A site made of a helix lying beside the edge of a β-sheet poses a mixed chemical problem. Its exposed backbone and charged side chains lose water on binding and need new polar partners, while its nonpolar groups need a surface that fits them. Here the site belonged to small ribosomal subunit protein bS6 from Chloroflexota, and the binder was a nanobody. Every structure and every effect on binding described below was computed, not measured.

Target sequence: MREYELTFIVSPSGEEDQLQATIERVSRLVAGVEGEVTDVQPWGRRRLAYPIRHQRDGYFVTLRLRCRAQATAEIERALGLTEEVLRHLLVRWEAA

Starting nanobody: EVQLVESGGGLVQAGGSLRLSCVASGITVSRSLLAWYRQPPGNERDWVATIYGRITSYADSVKGRFTVSRDNAKNTLYLQMNSLEPEDTATYYCWDSASDIWGQGTLVTVSS

Numbering is sequential along each chain, without an antibody scheme. At the start, the nanobody's CDR1 met the target helix around Q20, CDR2 and the framework followed the target strand from V37 to P42, and CDR3 reached target D17, L19 and Y59. All replacements were in the nanobody, and each step was compared with the baseline, the best design up to that point.

## Step 1: Y52N and D100L

Y52N in CDR2 with D100L in CDR3 was predicted to destabilize the complex. Y52 had only grazed the target helix, whereas D100 had hydrogen-bonded to target Y59, which a leucine side chain cannot do. The variant had no reliable pose, so that loss remained only a possible cause.

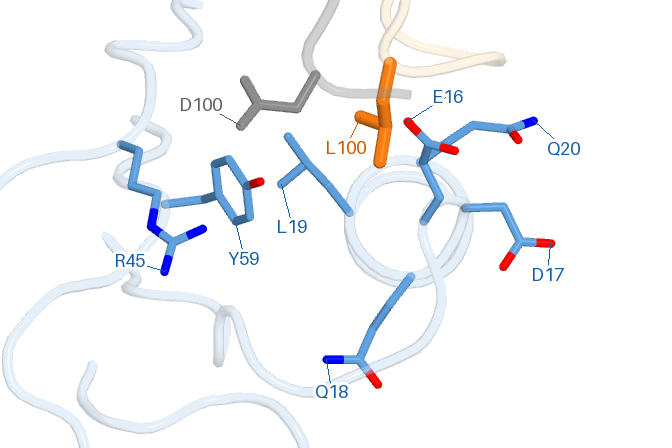
D100L near target E16, L19 and Y59, with the old side chain in gray, the new one in orange and target residues in blue. Here and below, any dashes link polar atoms that lie close in one sampled model; a bond that most other predictions lack is treated as absent in the text.

## Step 2: I55M

The CDR2 replacement I55M was computed to be unfavorable. Isoleucine had rested against target V37, and with methionine the nanobody could not be placed confidently. Both are nonpolar, so the compact, branched shape of isoleucine may have suited this strand better than a flexible chain.

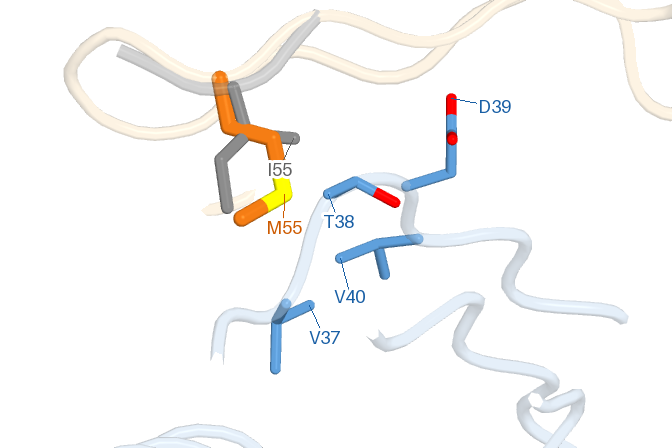
I55M, laid onto the earlier pose, beside target V37 to V40.

## Step 3: S97G

S97G in CDR3 was predicted to stabilize the complex and became the baseline. Serine had packed against target L19 and hydrogen-bonded to target Q20, while glycine only brushed L19. Elsewhere, L33 lost contact with target I23, Y52 gained it, and I55 reached target D39 and V40. Removing the side chain perhaps let CDR2 settle more closely, outweighing the lost hydrogen bond.

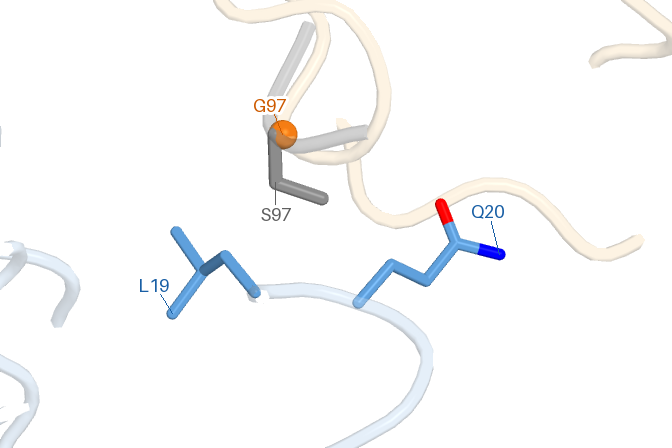
S97G beside target L19 and Q20.

## Step 4: Y52L, G53R and A98G

Together, Y52L, G53R and A98G were computed to be favorable, and all were carried forward. In CDR2, L52 made weaker contact with the helix than tyrosine had, but R53 formed a salt bridge with target E24 where glycine had made no steady contact. In CDR3, A98 had packed against target D17 and Q20, whereas G98 made a backbone-to-backbone hydrogen bond with D17. L33 also reached target L19. No single replacement could be credited.

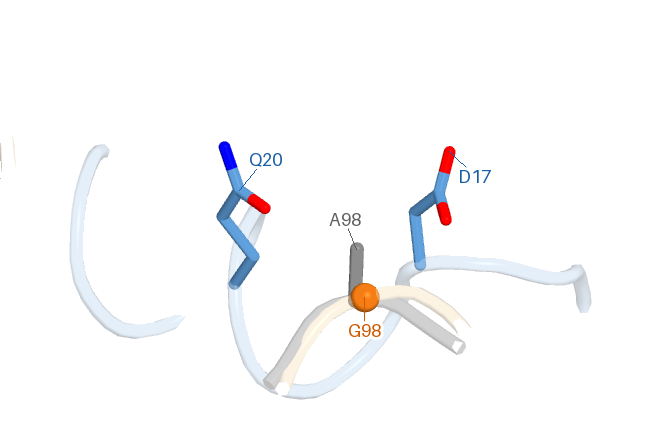
A98G beside target D17 and Q20.

## Step 5: R31H and L33N

The CDR1 pair R31H and L33N was predicted to destabilize the complex greatly. Both original residues had hydrogen-bonded to target Q20 through their backbones, and L33 had also packed against target L19 and Q20. No credible pose remained. A polar asparagine plausibly made a poor neighbor for L19, though the histidine may have contributed.

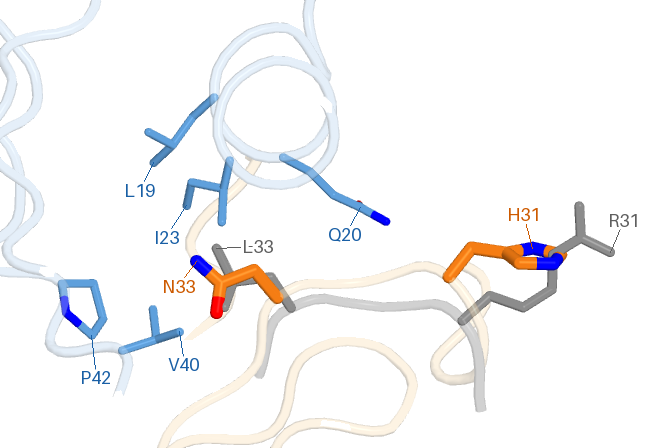
L33N and R31H with target L19, Q20, I23, V40 and P42.

## Step 6: R31N, I55L and D100F

Combining R31N, I55L and D100F was computed to be unfavorable. N31 kept the backbone hydrogen bond to target Q20. L55 touched target T38 and V40 but gave up isoleucine's contacts with V37 and D39. F100 packed against target L19 and Y59 without aspartate's hydrogen bond to Y59. The new packing apparently did not repay these losses.

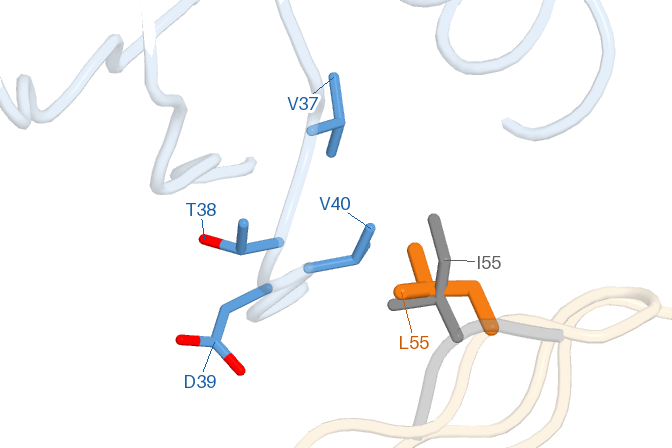
I55L along target V37 to V40.

## Step 7: L33Y, L52I and I55L

With L33Y, L52I and I55L, the prediction was a large destabilization. The nanobody adopted a different pose: Y33 left the target's L19 and Q20 for its L29, V33 and A78, while I52 and L55 lay against target E74. Since I55L had not caused such a move in step 6, the other replacements were likelier causes.

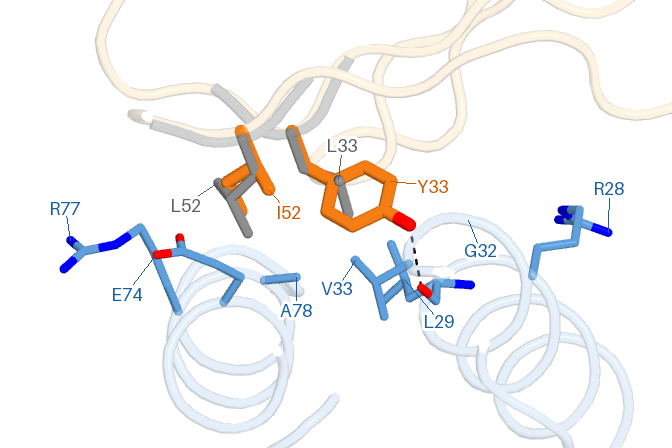
L33Y and L52I near target L29, V33, E74 and A78, with the old binder laid onto the new pose.

## Step 8: L33R, T50K and L52Y

L33R, T50K and L52Y were computed to be highly unfavorable, and the pose became uncertain. In CDR2, T50 had hydrogen-bonded to the backbone of target V40 and packed against V40 and P42. Long, charged side chains there and at position 33 probably suited this largely nonpolar patch poorly, because burying an unpaired charge is costly.

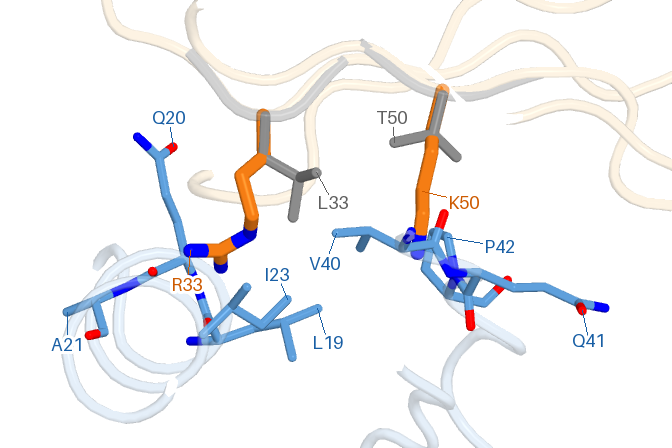
L33R and T50K, laid onto the earlier pose, near target L19, I23, V40 and P42.

## Step 9: L33V and T50K

Pairing L33V with T50K was also predicted to destabilize the complex strongly. No dependable pose emerged, although position 33 stayed nonpolar. The recurring lysine, in place of a short hydrogen-bonding side chain, was a natural suspect, but valine might also have been too short to reach target L19.

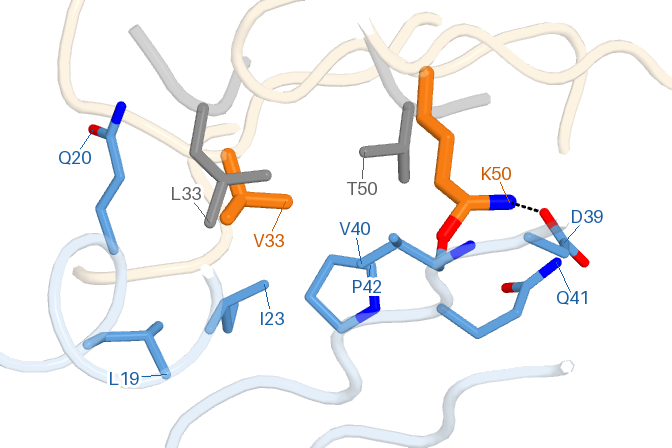
T50K and L33V with target L19, Q20, V40 and P42.

## Step 10: R31K, L52Y and R53K

R31K, L52Y and R53K left predicted stability essentially unchanged, and the baseline was kept. K31 preserved the backbone hydrogen bond to target Q20, and K53 preserved the salt bridge with target E24, as expected of exchanges that conserve charge. Y52 packed against target I23, which leucine had merely grazed, without a net gain for the set.

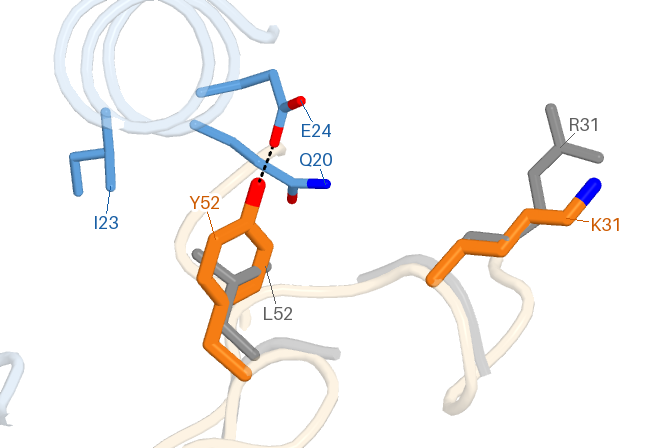
L52Y and R31K beside target Q20, I23 and E24.

## Step 11: R53K, G98N and S99Q

The combination of R53K, G98N and S99Q was computed to be very unfavorable and gave no trustworthy pose. Lysine at 53 had just been tolerated, which pointed toward CDR3. There G98 had bonded to the backbone of target D17, and S99 had scarcely touched that residue. Larger side chains may have obstructed the loop's close approach.

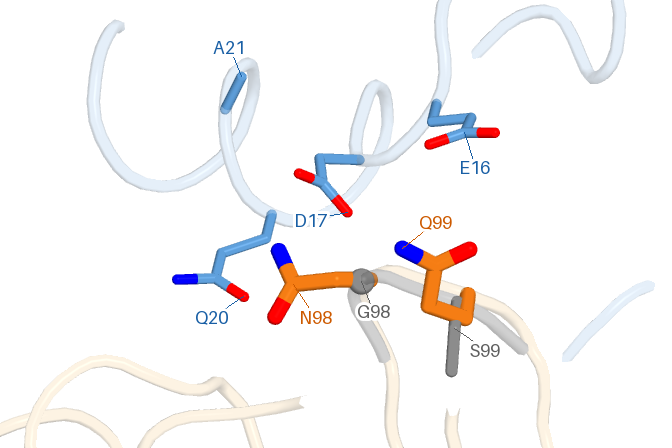
G98N and S99Q, laid onto the earlier pose, near target E16, D17 and Q20.

## Step 12: L52M, T56A and S57G

Changing CDR2 by L52M, T56A and S57G was predicted to cause a large loss of stability, with no well-defined pose. L52 and T56 had made only marginal contacts. S57, however, had packed against target D39 and hydrogen-bonded to the backbone of target V40, so its removal was the most evident chemical loss.

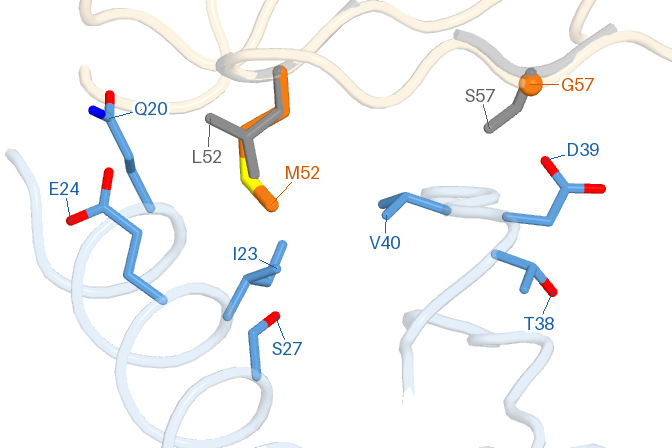
L52M and S57G with target I23, E24, D39 and V40.

## Step 13: L33M, T50I and I55G

L33M, T50I and I55G were together computed to be strongly unfavorable. Methionine altered the side chain facing target L19, isoleucine removed the hydroxyl that had bonded to target V40, and glycine removed the side chain covering target V37. Without a reliable pose, these effects could not be separated.

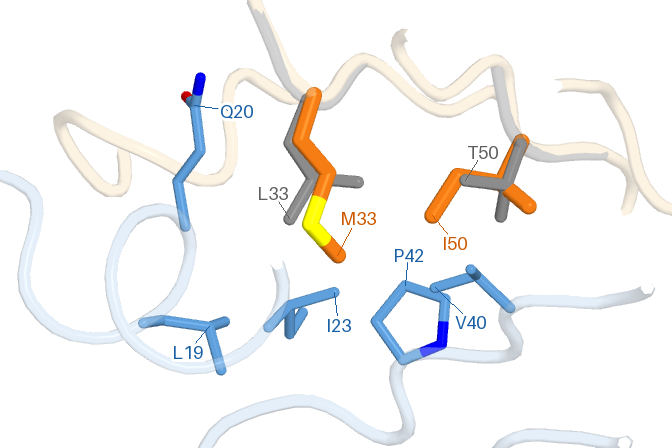
L33M and T50I, laid onto the earlier pose, near target L19, I23, V40 and P42.

## Step 14: S57G

On its own, S57G was predicted to destabilize the complex greatly. Glycine barely reached target D39 and V40, and the hydrogen bond to the V40 backbone disappeared. New packing of L52 against target Q20 and I23 did not compensate. The serine hydroxyl probably satisfied an exposed group on the strand edge, and its loss could have sufficed to explain step 12.

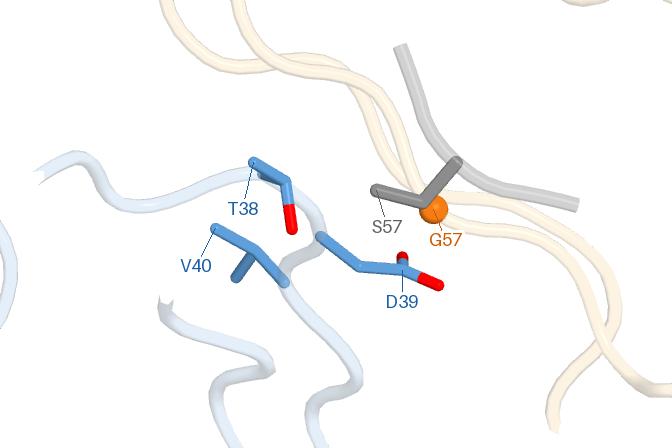
S57G beside target T38, D39 and V40.

## Step 15: R53I, S57Q and G97Q

For R53I, S57Q and G97Q, the computed effect was highly unfavorable, and the nanobody had no convincing placement. Isoleucine could not keep the salt bridge to target E24. Glutamine was perhaps too long to reproduce serine's bond to target V40, and at 97 it added bulk where removing a side chain had helped.

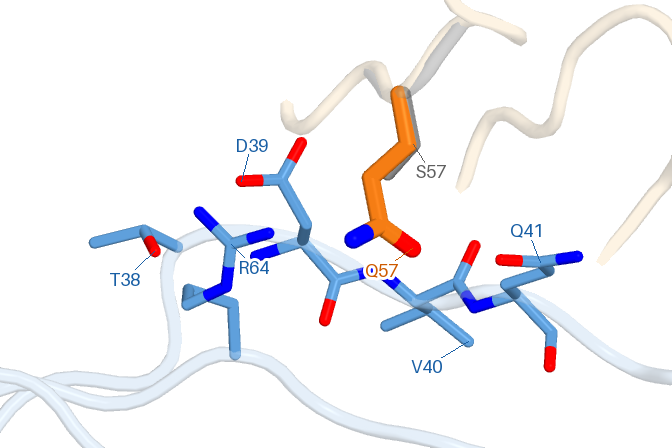
S57Q, laid onto the earlier pose, near target D39, V40 and Q41.

## Step 16: R53W

R53W was computed to be about neutral, so arginine stayed. Tryptophan packed against target E24 instead of forming a salt bridge with it. The charge pair therefore seemed dispensable, at least when a broad ring supplied contact in its place.

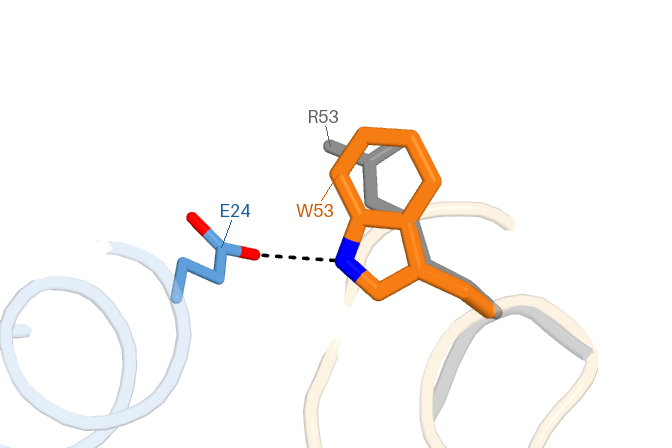
R53W beside target E24.

## Step 17: S32P, L52F and D100N

S32P, L52F and D100N were predicted to stabilize the complex greatly, and the variant became the baseline. In CDR1, P32 packed against target Q20, which serine had only brushed. F52 replaced leucine's glancing contacts with packing against target I23, E24, S27 and V40, spanning helix and strand. N100 kept the hydrogen bond to target Y59 and touched target E16, an acidic neighbor plausibly better suited to a neutral amide than to aspartate.

The backbone hydrogen bonds from R31 and L33 to target Q20 were lost, and G98 supplied one instead. L33 left target L19, while S57 gained a hydrogen bond to target D39 and framework W47 reached target W43. The gain belonged to the set as a whole.

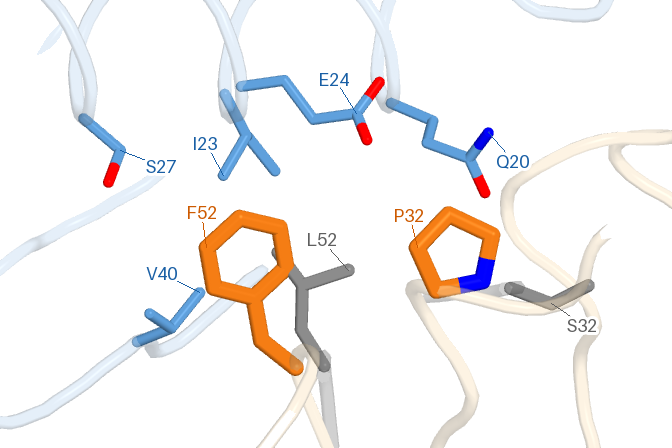
L52F and S32P with target Q20, I23, E24, S27 and V40.

## Step 18: G98Y

The single replacement G98Y was computed to be very unfavorable. Tyrosine packed against target D17 and Q20, but glycine's backbone hydrogen bond to Q20 vanished, as did the S57 bond to target D39 and the N100 contact with target E16. Despite extra packing along the strand, the bulky ring seemed to disturb the fit.

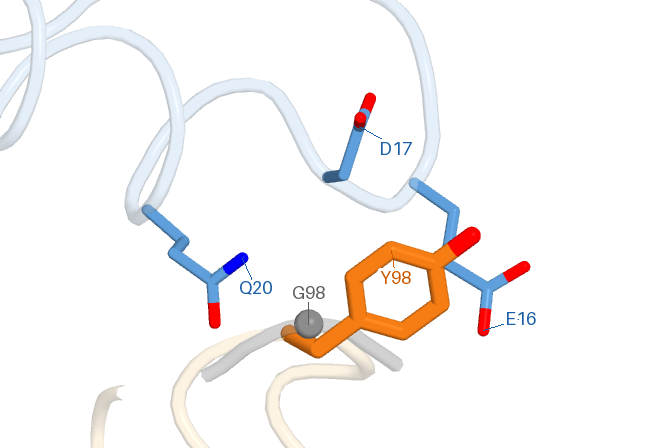
G98Y near target E16, D17 and Q20.

## Step 19: L33F and T50S

L33F with T50S was predicted to stabilize the complex, and both were kept. L33 had by then touched only target Q20, whereas F33 also packed against target L19, I23, V40 and P42. S50 kept threonine's contact with P42 and restored the hydrogen bond to the V40 backbone. F52 lost target S27, while I55 regained target D39. Dropping threonine's methyl group may have made room for the ring, but neither replacement was tested alone.

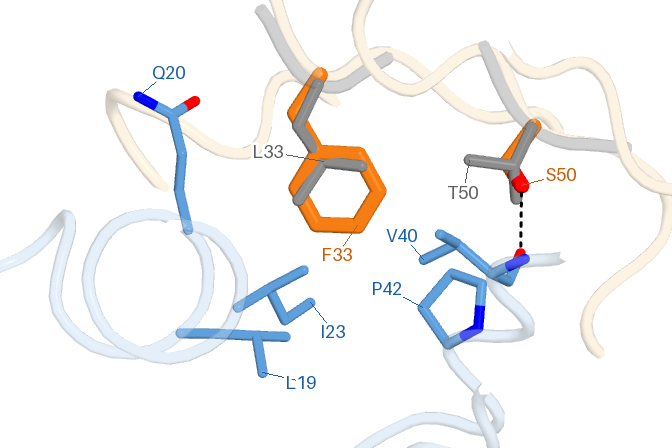
L33F and T50S with target L19, Q20, I23, V40 and P42.

## What the predictions favored

The design from step 19 was the best overall, with a confidently modelled interface and far greater predicted stability than the start. It carried S32P, L33F, T50S, Y52F, G53R, S97G, A98G and D100N.

Final nanobody: EVQLVESGGGLVQAGGSLRLSCVASGITVSRPFLAWYRQPPGNERDWVASIFRRITSYADSVKGRFTVSRDNAKNTLYLQMNSLEPEDTATYYCWDGGSNIWGQGTLVTVSS

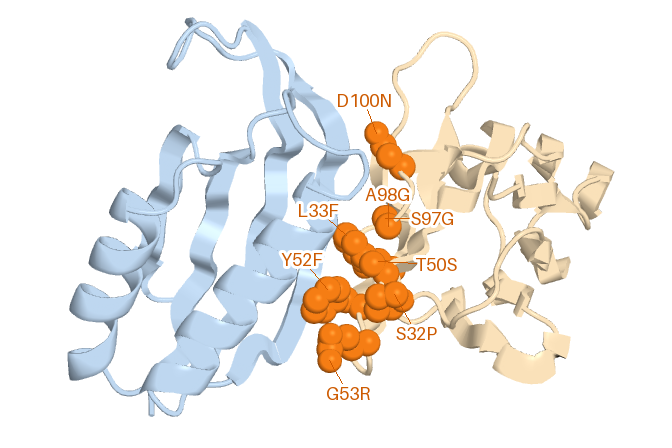
The final complex, with the target in pale blue, the binder in pale orange and side chains that differ from the start as orange spheres.

The predictions favored nonpolar rings between the target's helix and strand: F33 and F52 together covered target L19, I23 and V40, with P32 against target Q20. Along the strand they favored short hydroxyl side chains at nanobody positions 50 and 57, bonded to the target V40 backbone, and isoleucine at 55 over target V37. The untested residues Y37, W47 and W95 completed the contacts with target P42 and L19.

In CDR3, the predictions favored glycine at 97 and 98 and a hydrogen-bonding side chain at 100 for target Y59. Position 53, facing target E24, accepted arginine, lysine or tryptophan. The clearest things to avoid were removing the serine at 57 and placing a bulky ring at 98. Polar or charged side chains at 33 and lysine at 50 also appeared unfavorable, although they were only tried alongside other replacements.